Q: The target is holo-[acyl-carrier-protein] synthase from Bacillota.

Target sequence: MILGVGVDIIEINRIEKIIKKNKRFLTKIYTNRELDYLKEKNFESYAGYFCAKEAVSKALGTGITFKWTDIEILKDGSVPIVVLHNKAFQAANQKGIKRVHISISHCRDYATAFAVAEG

Starting minibinder sequence: MTVKEAAAIISQPPDEVYVYHRGLILVNKEAYEYLRKNTDAKLLYAEVSEFDGESILIVVIRN

Predicted structure:
Amino acid sequence: MILGVGVDIIEINRIEKIIKKNKRFLTKIYTNRELDYLKEKNFESYAGYFCAKEAVSKALGTGITFKWTDIEILKDGSVPIVVLHNKAFQAANQKGIKRVHISISHCRDYATAFAVAEG
Amino acid sequence: MTVKEAAAIISQPPDEVYVYHRGLILVNKEAYEYLRKNTDAKLLYAEVSEFDGESILIVVIRN
């Protein structure tokens, strides 16, 4: 049973500008494993991961009411995987969420992500 | 690394176990049962973390 869905979209240029102006943004938003993957990627990938966390938080029904790093996006090849930590895990568990799926896409100017939470 | 190999390097039993595979989130009893049935499954990673004074083993299985 679908317990929630979420979508997010953002201009890649906004993420680029923030990262260039404030490196603390990187460690606030992304985990060390995410940064290790993203350091060799372009800003569309950073924006995609940002969107994915927003989309997941909406699918949980909470928004980002915990640390951004409590929602972690990993890659197994081209397939994104969601891992929930700490308060994000607790929120999902309390709602009976047993599966979380995401998809991430981008074009020249925008990144977007979609999330489905199932019980 | 496989589920079996990860288990061999864990020095202390965790308070909780979470397993992630193909979008599925398994907790404690179900997580242990899944790992026992899938000892040759390959992992993306495994780690022990702490939250609210509890140790948590997190296992992410490759799709």

A: All structures and outcomes here are computed predictions, with no experimental confirmation.

Q: What does tyrosine in place of the binder's Pro14 do?

A: It is predicted to be neutral, so the starting design remains the reference, the best so far. Neither residue makes a lasting contact with the target from this loop.

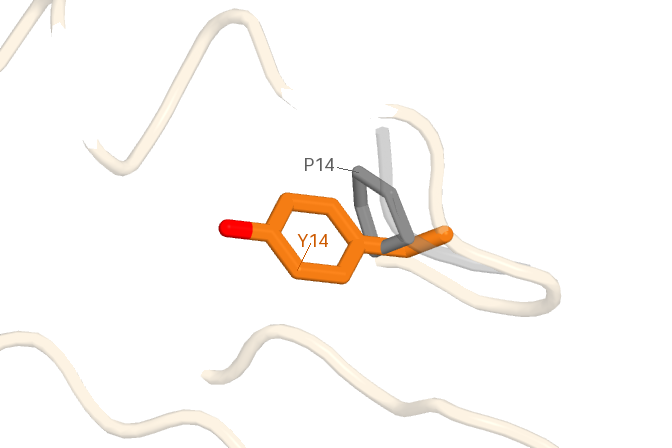
Tyrosine in place of Pro14, with the old side chain gray and the new one orange; target residues, blue in close-ups, are too distant to appear. The close-ups each come from a single predicted structure, whose polar contacts are dashed; the description keeps to bonds found in a majority of the models.

Q: And isoleucine in place of Leu44?

A: This is predicted to strengthen binding, and the design becomes the reference. On the binder's third strand, leucine rests against the target's Leu74, whereas isoleucine meets its Asp76. Branching closer to the backbone may fit this spot better.

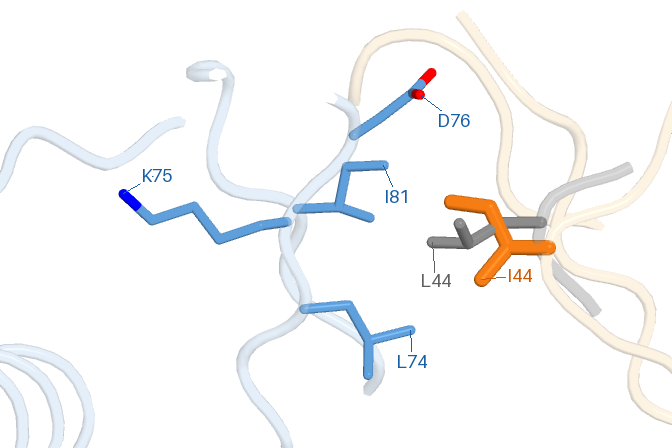
Isoleucine in place of Leu44, with target Leu74, Lys75, Asp76 and Ile81.

Q: What about tryptophan in place of Leu24, aspartate in place of Ile25 and histidine in place of Glu47?

A: Together they are predicted to be strongly deleterious and are dropped. In the reference, Leu24 lies against target Arg99, Ile25 touches target Phe89 and Lys98 and shares a backbone hydrogen bond with the latter, and Glu47 forms a salt bridge with target Arg33. The new design cannot be placed reliably on the target. A charge at the hydrophobic position 25 could be costly, but the substitutions cannot be judged separately.

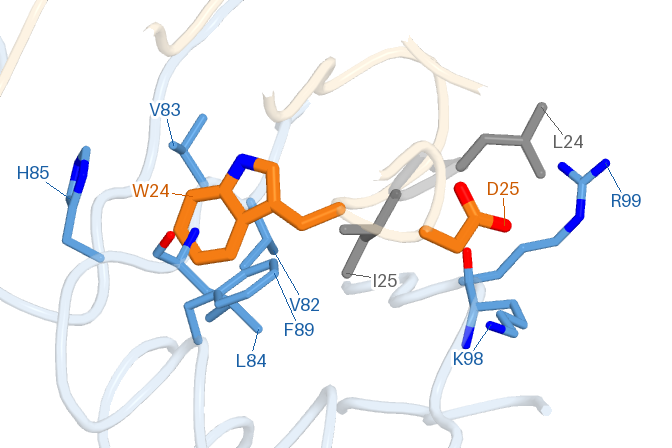
Aspartate in place of Ile25 and tryptophan in place of Leu24, overlaid on the reference pose near target Phe89, Lys98 and Arg99.

Q: How does lysine in place of Leu24 fare?

A: It is predicted to weaken binding, so leucine stays. This second-strand position still touches target Arg99, but now puts a positive charge beside it. Repulsion may contribute, though one design cannot establish that.

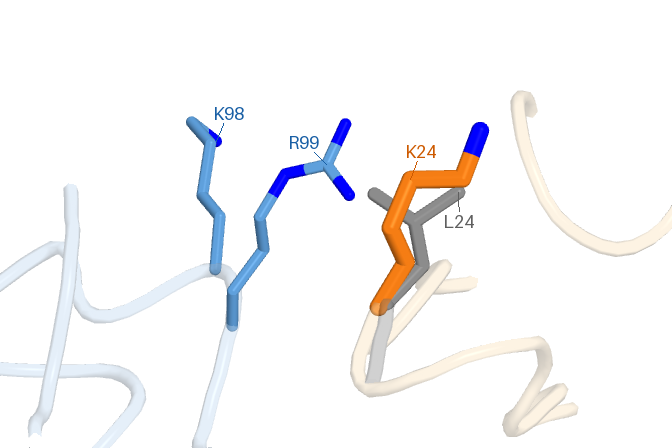
Lysine in place of Leu24, beside target Lys98 and Arg99.

Q: Suppose the binder has aspartate in place of Glu47 and threonine in place of Asp52?

A: The pair is predicted to be deleterious and is not kept. Asp47 only grazes target Arg33, probably being too short for the salt bridge. Loop position 52 also loses a faint contact with target Gln90, and binder Arg62 stops packing against target Asp76, so the bridge may not be the whole explanation.

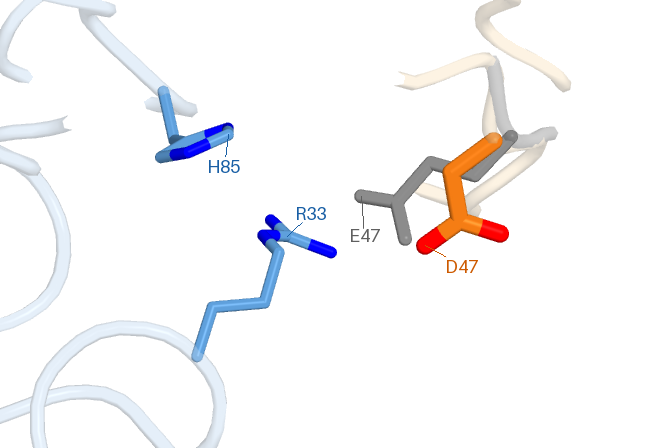
Aspartate in place of Glu47, with target Arg33 and His85.

Q: What happens with leucine in place of Tyr18?

A: The effect is predicted to be neutral, and the reference stands. Both side chains reach target Phe89 from the first strand, suggesting that the binder needs no ring here. Binder Arg62 again loses its packing against target Asp76, at no evident cost.

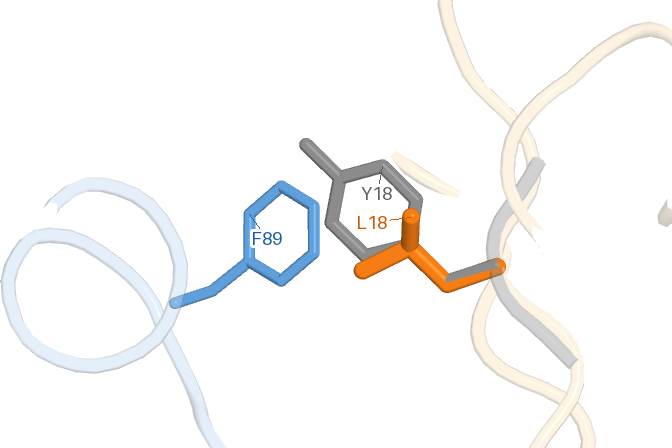
Leucine in place of Tyr18, next to target Phe89.

Q: And isoleucine in place of Phe51?

A: That is predicted to weaken binding, and phenylalanine stays. Its ring, on the third strand, spans target Asn86 and Gln90, while isoleucine reaches only Asn86. A broad, flat side chain seems to cover this patch better.

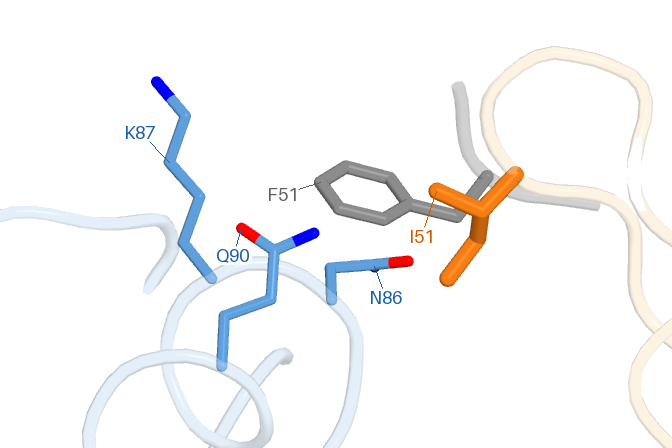
Isoleucine in place of Phe51, with target Asn86, Lys87 and Gln90.

Q: What comes of asparagine in place of Tyr18?

A: It is predicted to be beneficial and joins the reference. The small polar side chain touches target Phe89, as tyrosine and leucine do, so the contacts do not explain the gain.

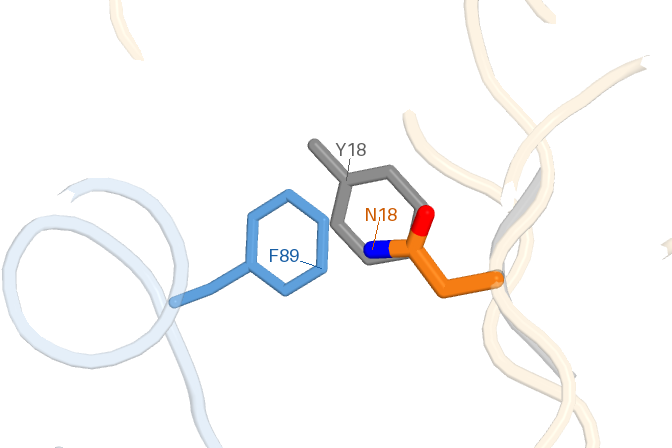
Asparagine in place of Tyr18, next to target Phe89.

Q: How about arginine in place of Ile44 with histidine in place of Asn63?

A: This design is predicted to weaken binding greatly and is set aside. Arg44 trades packing against target Asp76 for a hydrogen bond to the backbone of target Lys75. At the binder's C-terminus, His63 keeps the backbone hydrogen bond to Asp76 but leans on that residue instead of target Ile81. Binder Val60 and Arg62 lose their packing against target Val83 and Asp76, respectively, suggesting that the bulkier pair unsettles its neighbors.

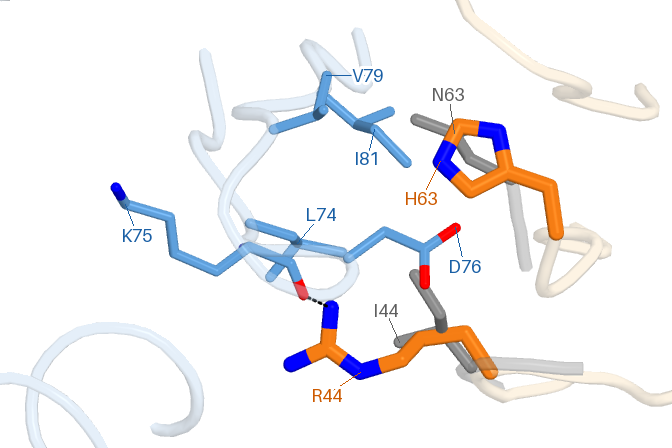
Histidine in place of Asn63 and arginine in place of Ile44, near target Lys75, Asp76 and Ile81.

Q: What does methionine in place of Val27 do?

A: The substitution is predicted to be deleterious, so valine remains. Methionine keeps this second-strand contact with target Phe89 and also reaches target Asn93. The added contact does not account for the loss; perhaps valine's rigidity and preference for strands matter more.

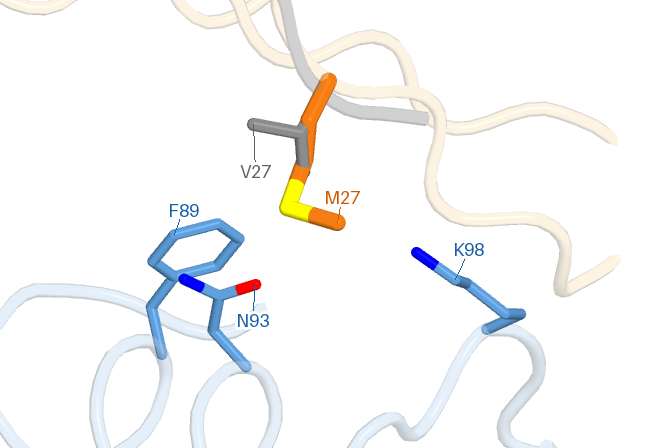
Methionine in place of Val27, with target Phe89, Asn93 and Lys98.

Q: And arginine in place of Leu24?

A: It is predicted to be neutral, leaving the reference unchanged. Like leucine, arginine lies against target Arg99, despite their shared charge, while binder Arg62 loses its packing against target Asp76. Charge alone therefore seems not to explain the lysine result. Arginine's flat, diffusely charged end may be easier to accommodate beside another arginine.

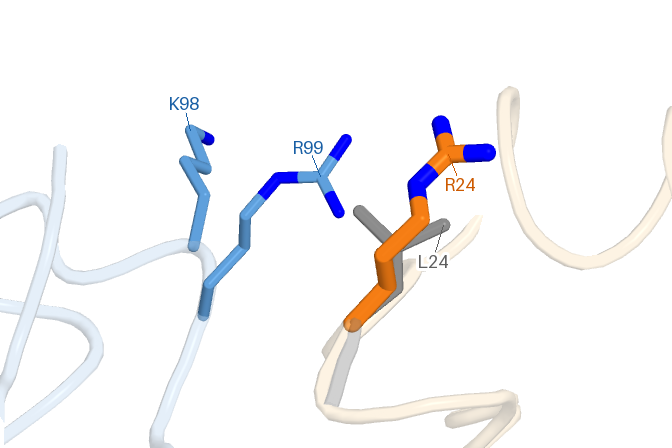
Arginine in place of Leu24, beside target Lys98 and Arg99.

Q: What about glutamine in place of Glu16 and phenylalanine in place of Tyr20?

A: These first-strand substitutions are predicted to strengthen binding, and both carry forward. Gln16 brushes target Phe89, where glutamate has no stable contact. Phe20 gives up tyrosine's hydrogen bond to the backbone of target Leu84, but packs against target Leu84 and Phe89 as well as Val83. Binder Ile25 gains contact with target Leu84 and Val100, and binder Ile58 with target His85, although binder Phe51 leaves target Gln90. Closer hydrophobic packing may outweigh the lost bond, but neither substitution is seen alone.

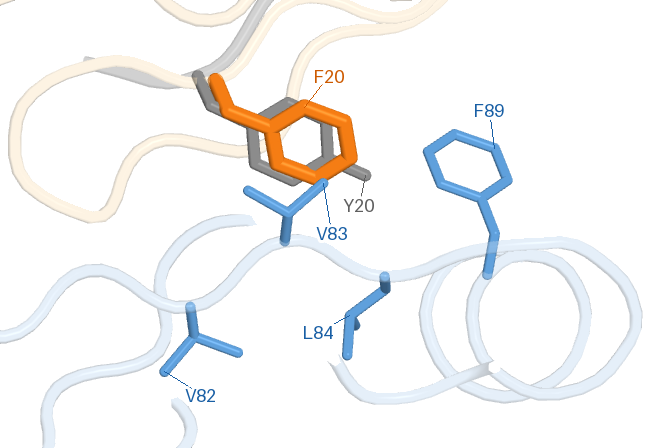
Phenylalanine in place of Tyr20, among target Val82, Val83, Leu84 and Phe89.

Q: How does histidine in place of Phe51 fare?

A: It is predicted to weaken binding and is not adopted. Histidine still lies against target Asn86 and adds hydrogen bonds to it and to target Gln90. Such bonds may not repay the cost of taking polar groups out of water.

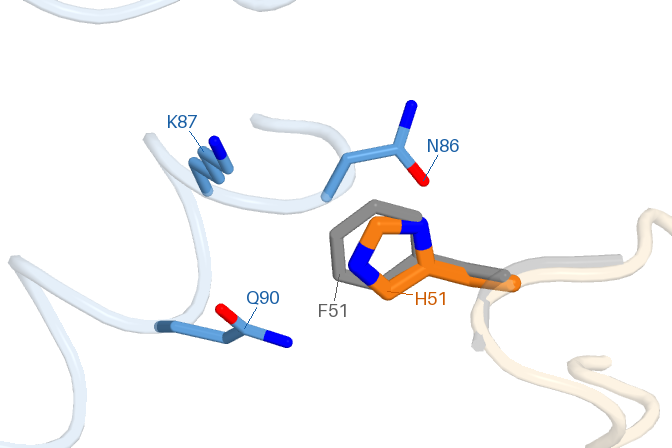
Histidine in place of Phe51, with target Asn86, Lys87 and Gln90.

Q: What of alanine in place of Gly23, arginine in place of Leu24 and threonine in place of Ile58?

A: The combination is predicted to be beneficial and becomes the reference. Ala23, in a loop, keeps the backbone hydrogen bond with target Val100 and adds contact with target His101. Arg24 stays against target Arg99, while Thr58, on the fourth strand, only skims target Val83 and His85, where isoleucine packs against His85.

Elsewhere, binder Phe51 regains target Gln90 and binder Val60 reaches target Leu74. Binder Ile25 loses its packing with target Leu84 and Val100, and binder Arg22 its backbone hydrogen bond to Arg99. Since Arg24 alone is neutral in an earlier design, alanine's methyl group is a plausible contributor, but its effect is not isolated.

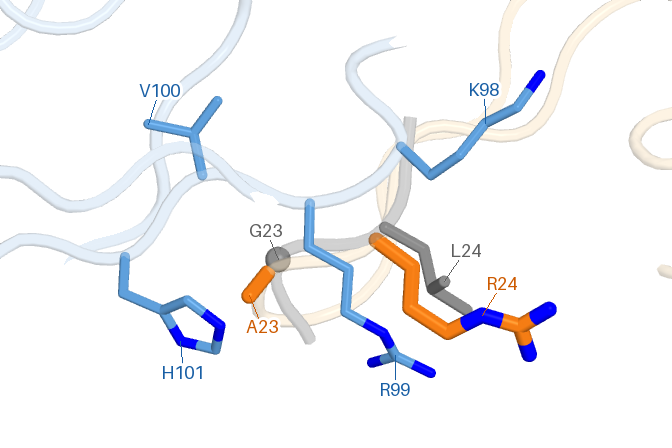
Alanine in place of Gly23 and arginine in place of Leu24, along target Lys98, Arg99, Val100 and His101.

Q: And aspartate in place of Glu5?

A: This is predicted to be neutral, so glutamate stays. The position lies in the binder's first helix, where neither side chain steadily engages the target.

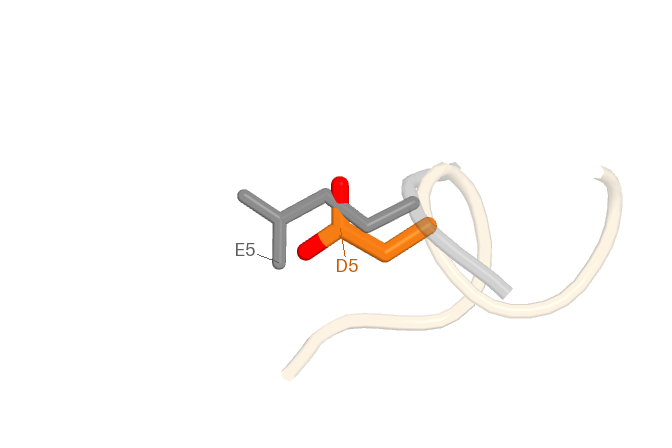
Aspartate in place of Glu5, with no target residue near enough to show.

Q: What happens with glutamate in place of Tyr45?

A: It is predicted to be deleterious, and tyrosine is retained. From the third strand, tyrosine hydrogen-bonds to target Arg33 and Glu72 and rests against target Arg33 and Leu74. Glutamate still touches Arg33 and forms a salt bridge with it, but loses the other partners. Neither that bridge nor a new contact between binder Val60 and target Ile81 appears to compensate.

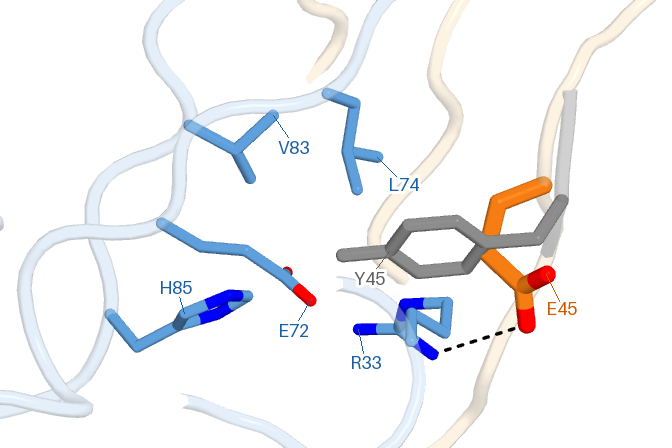
Glutamate in place of Tyr45, near target Arg33, Glu72 and Leu74.

Q: How about aspartate in place of Glu47, methionine in place of Phe51 and isoleucine in place of Asn63?

A: They are predicted to weaken binding sharply, and none is kept. Met51 preserves the contacts with target Asn86, Lys87 and Gln90, but Asp47 loses the salt bridge to target Arg33. Ile63 loses both the backbone hydrogen bond and the packing with target Asp76, although binder Arg62 now packs there. The lost polar anchors are the likeliest cause, though their shares are unknown.

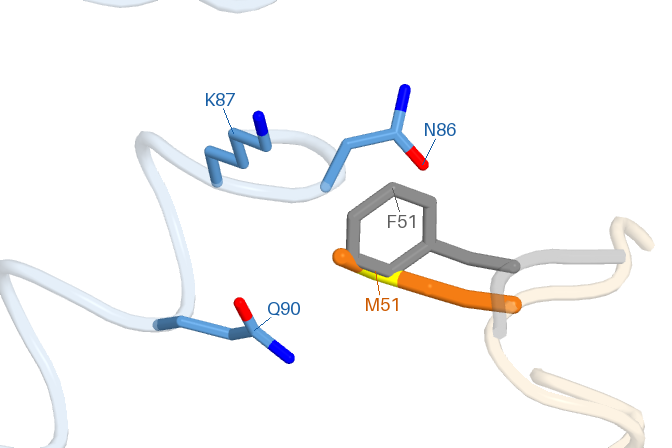
Methionine in place of Phe51, with target Asn86, Lys87 and Gln90.

Q: Which design comes out best overall?

A: It is the reference carrying Gln16, Asn18, Phe20, Ala23, Arg24, Ile44 and Thr58. It is predicted to bind far better than the starting design, with a confidently modelled interface.

Its sequence: MTVKEAAAIISQPPDQVNVFHRARILVNKEAYEYLRKNTDAKLIYAEVSEFDGESILTVVIRN

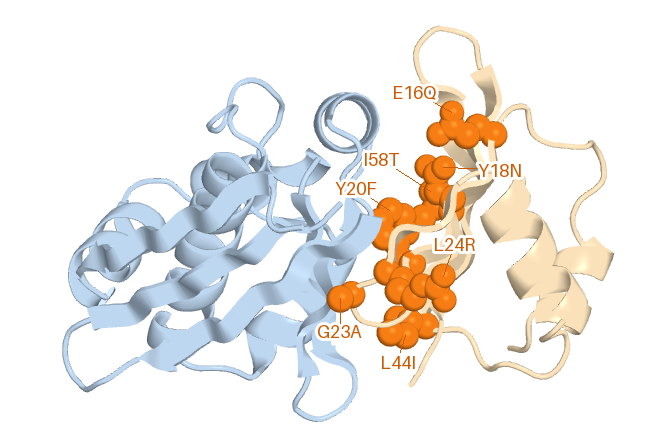
The final complex, with the target pale blue, the binder pale orange and side chains that differ from the start as orange spheres.

Q: What does this target want from a binder?

A: The predictions favor backbone pairing from binder positions 23 and 25 to target Val100 and Lys98, with alanine and isoleucine there in the best design. Nearby, they favor hydrophobic Phe20 against target Val83 and Leu84, compact Asn18 and Val27 against target Phe89, and a nonpolar ring at 51 across target Asn86, Lys87 and Gln90. Target Arg33 is best served by binder Tyr45 and the long acidic side chain of Glu47, and target Asp76 by binder Ile44, Asn63 and a salt bridge from Arg62. Binder Val60 covers target Leu74 and Val83.

In the binder, the predictions disfavor lysine at 24, methionine at 27, glutamate at 45, and isoleucine or histidine at 51. They also disfavor the combinations that put a charge at 25 or 44, shorten Glu47 or replace Asn63. An added hydrogen bond or salt bridge is not enough by itself to improve predicted binding.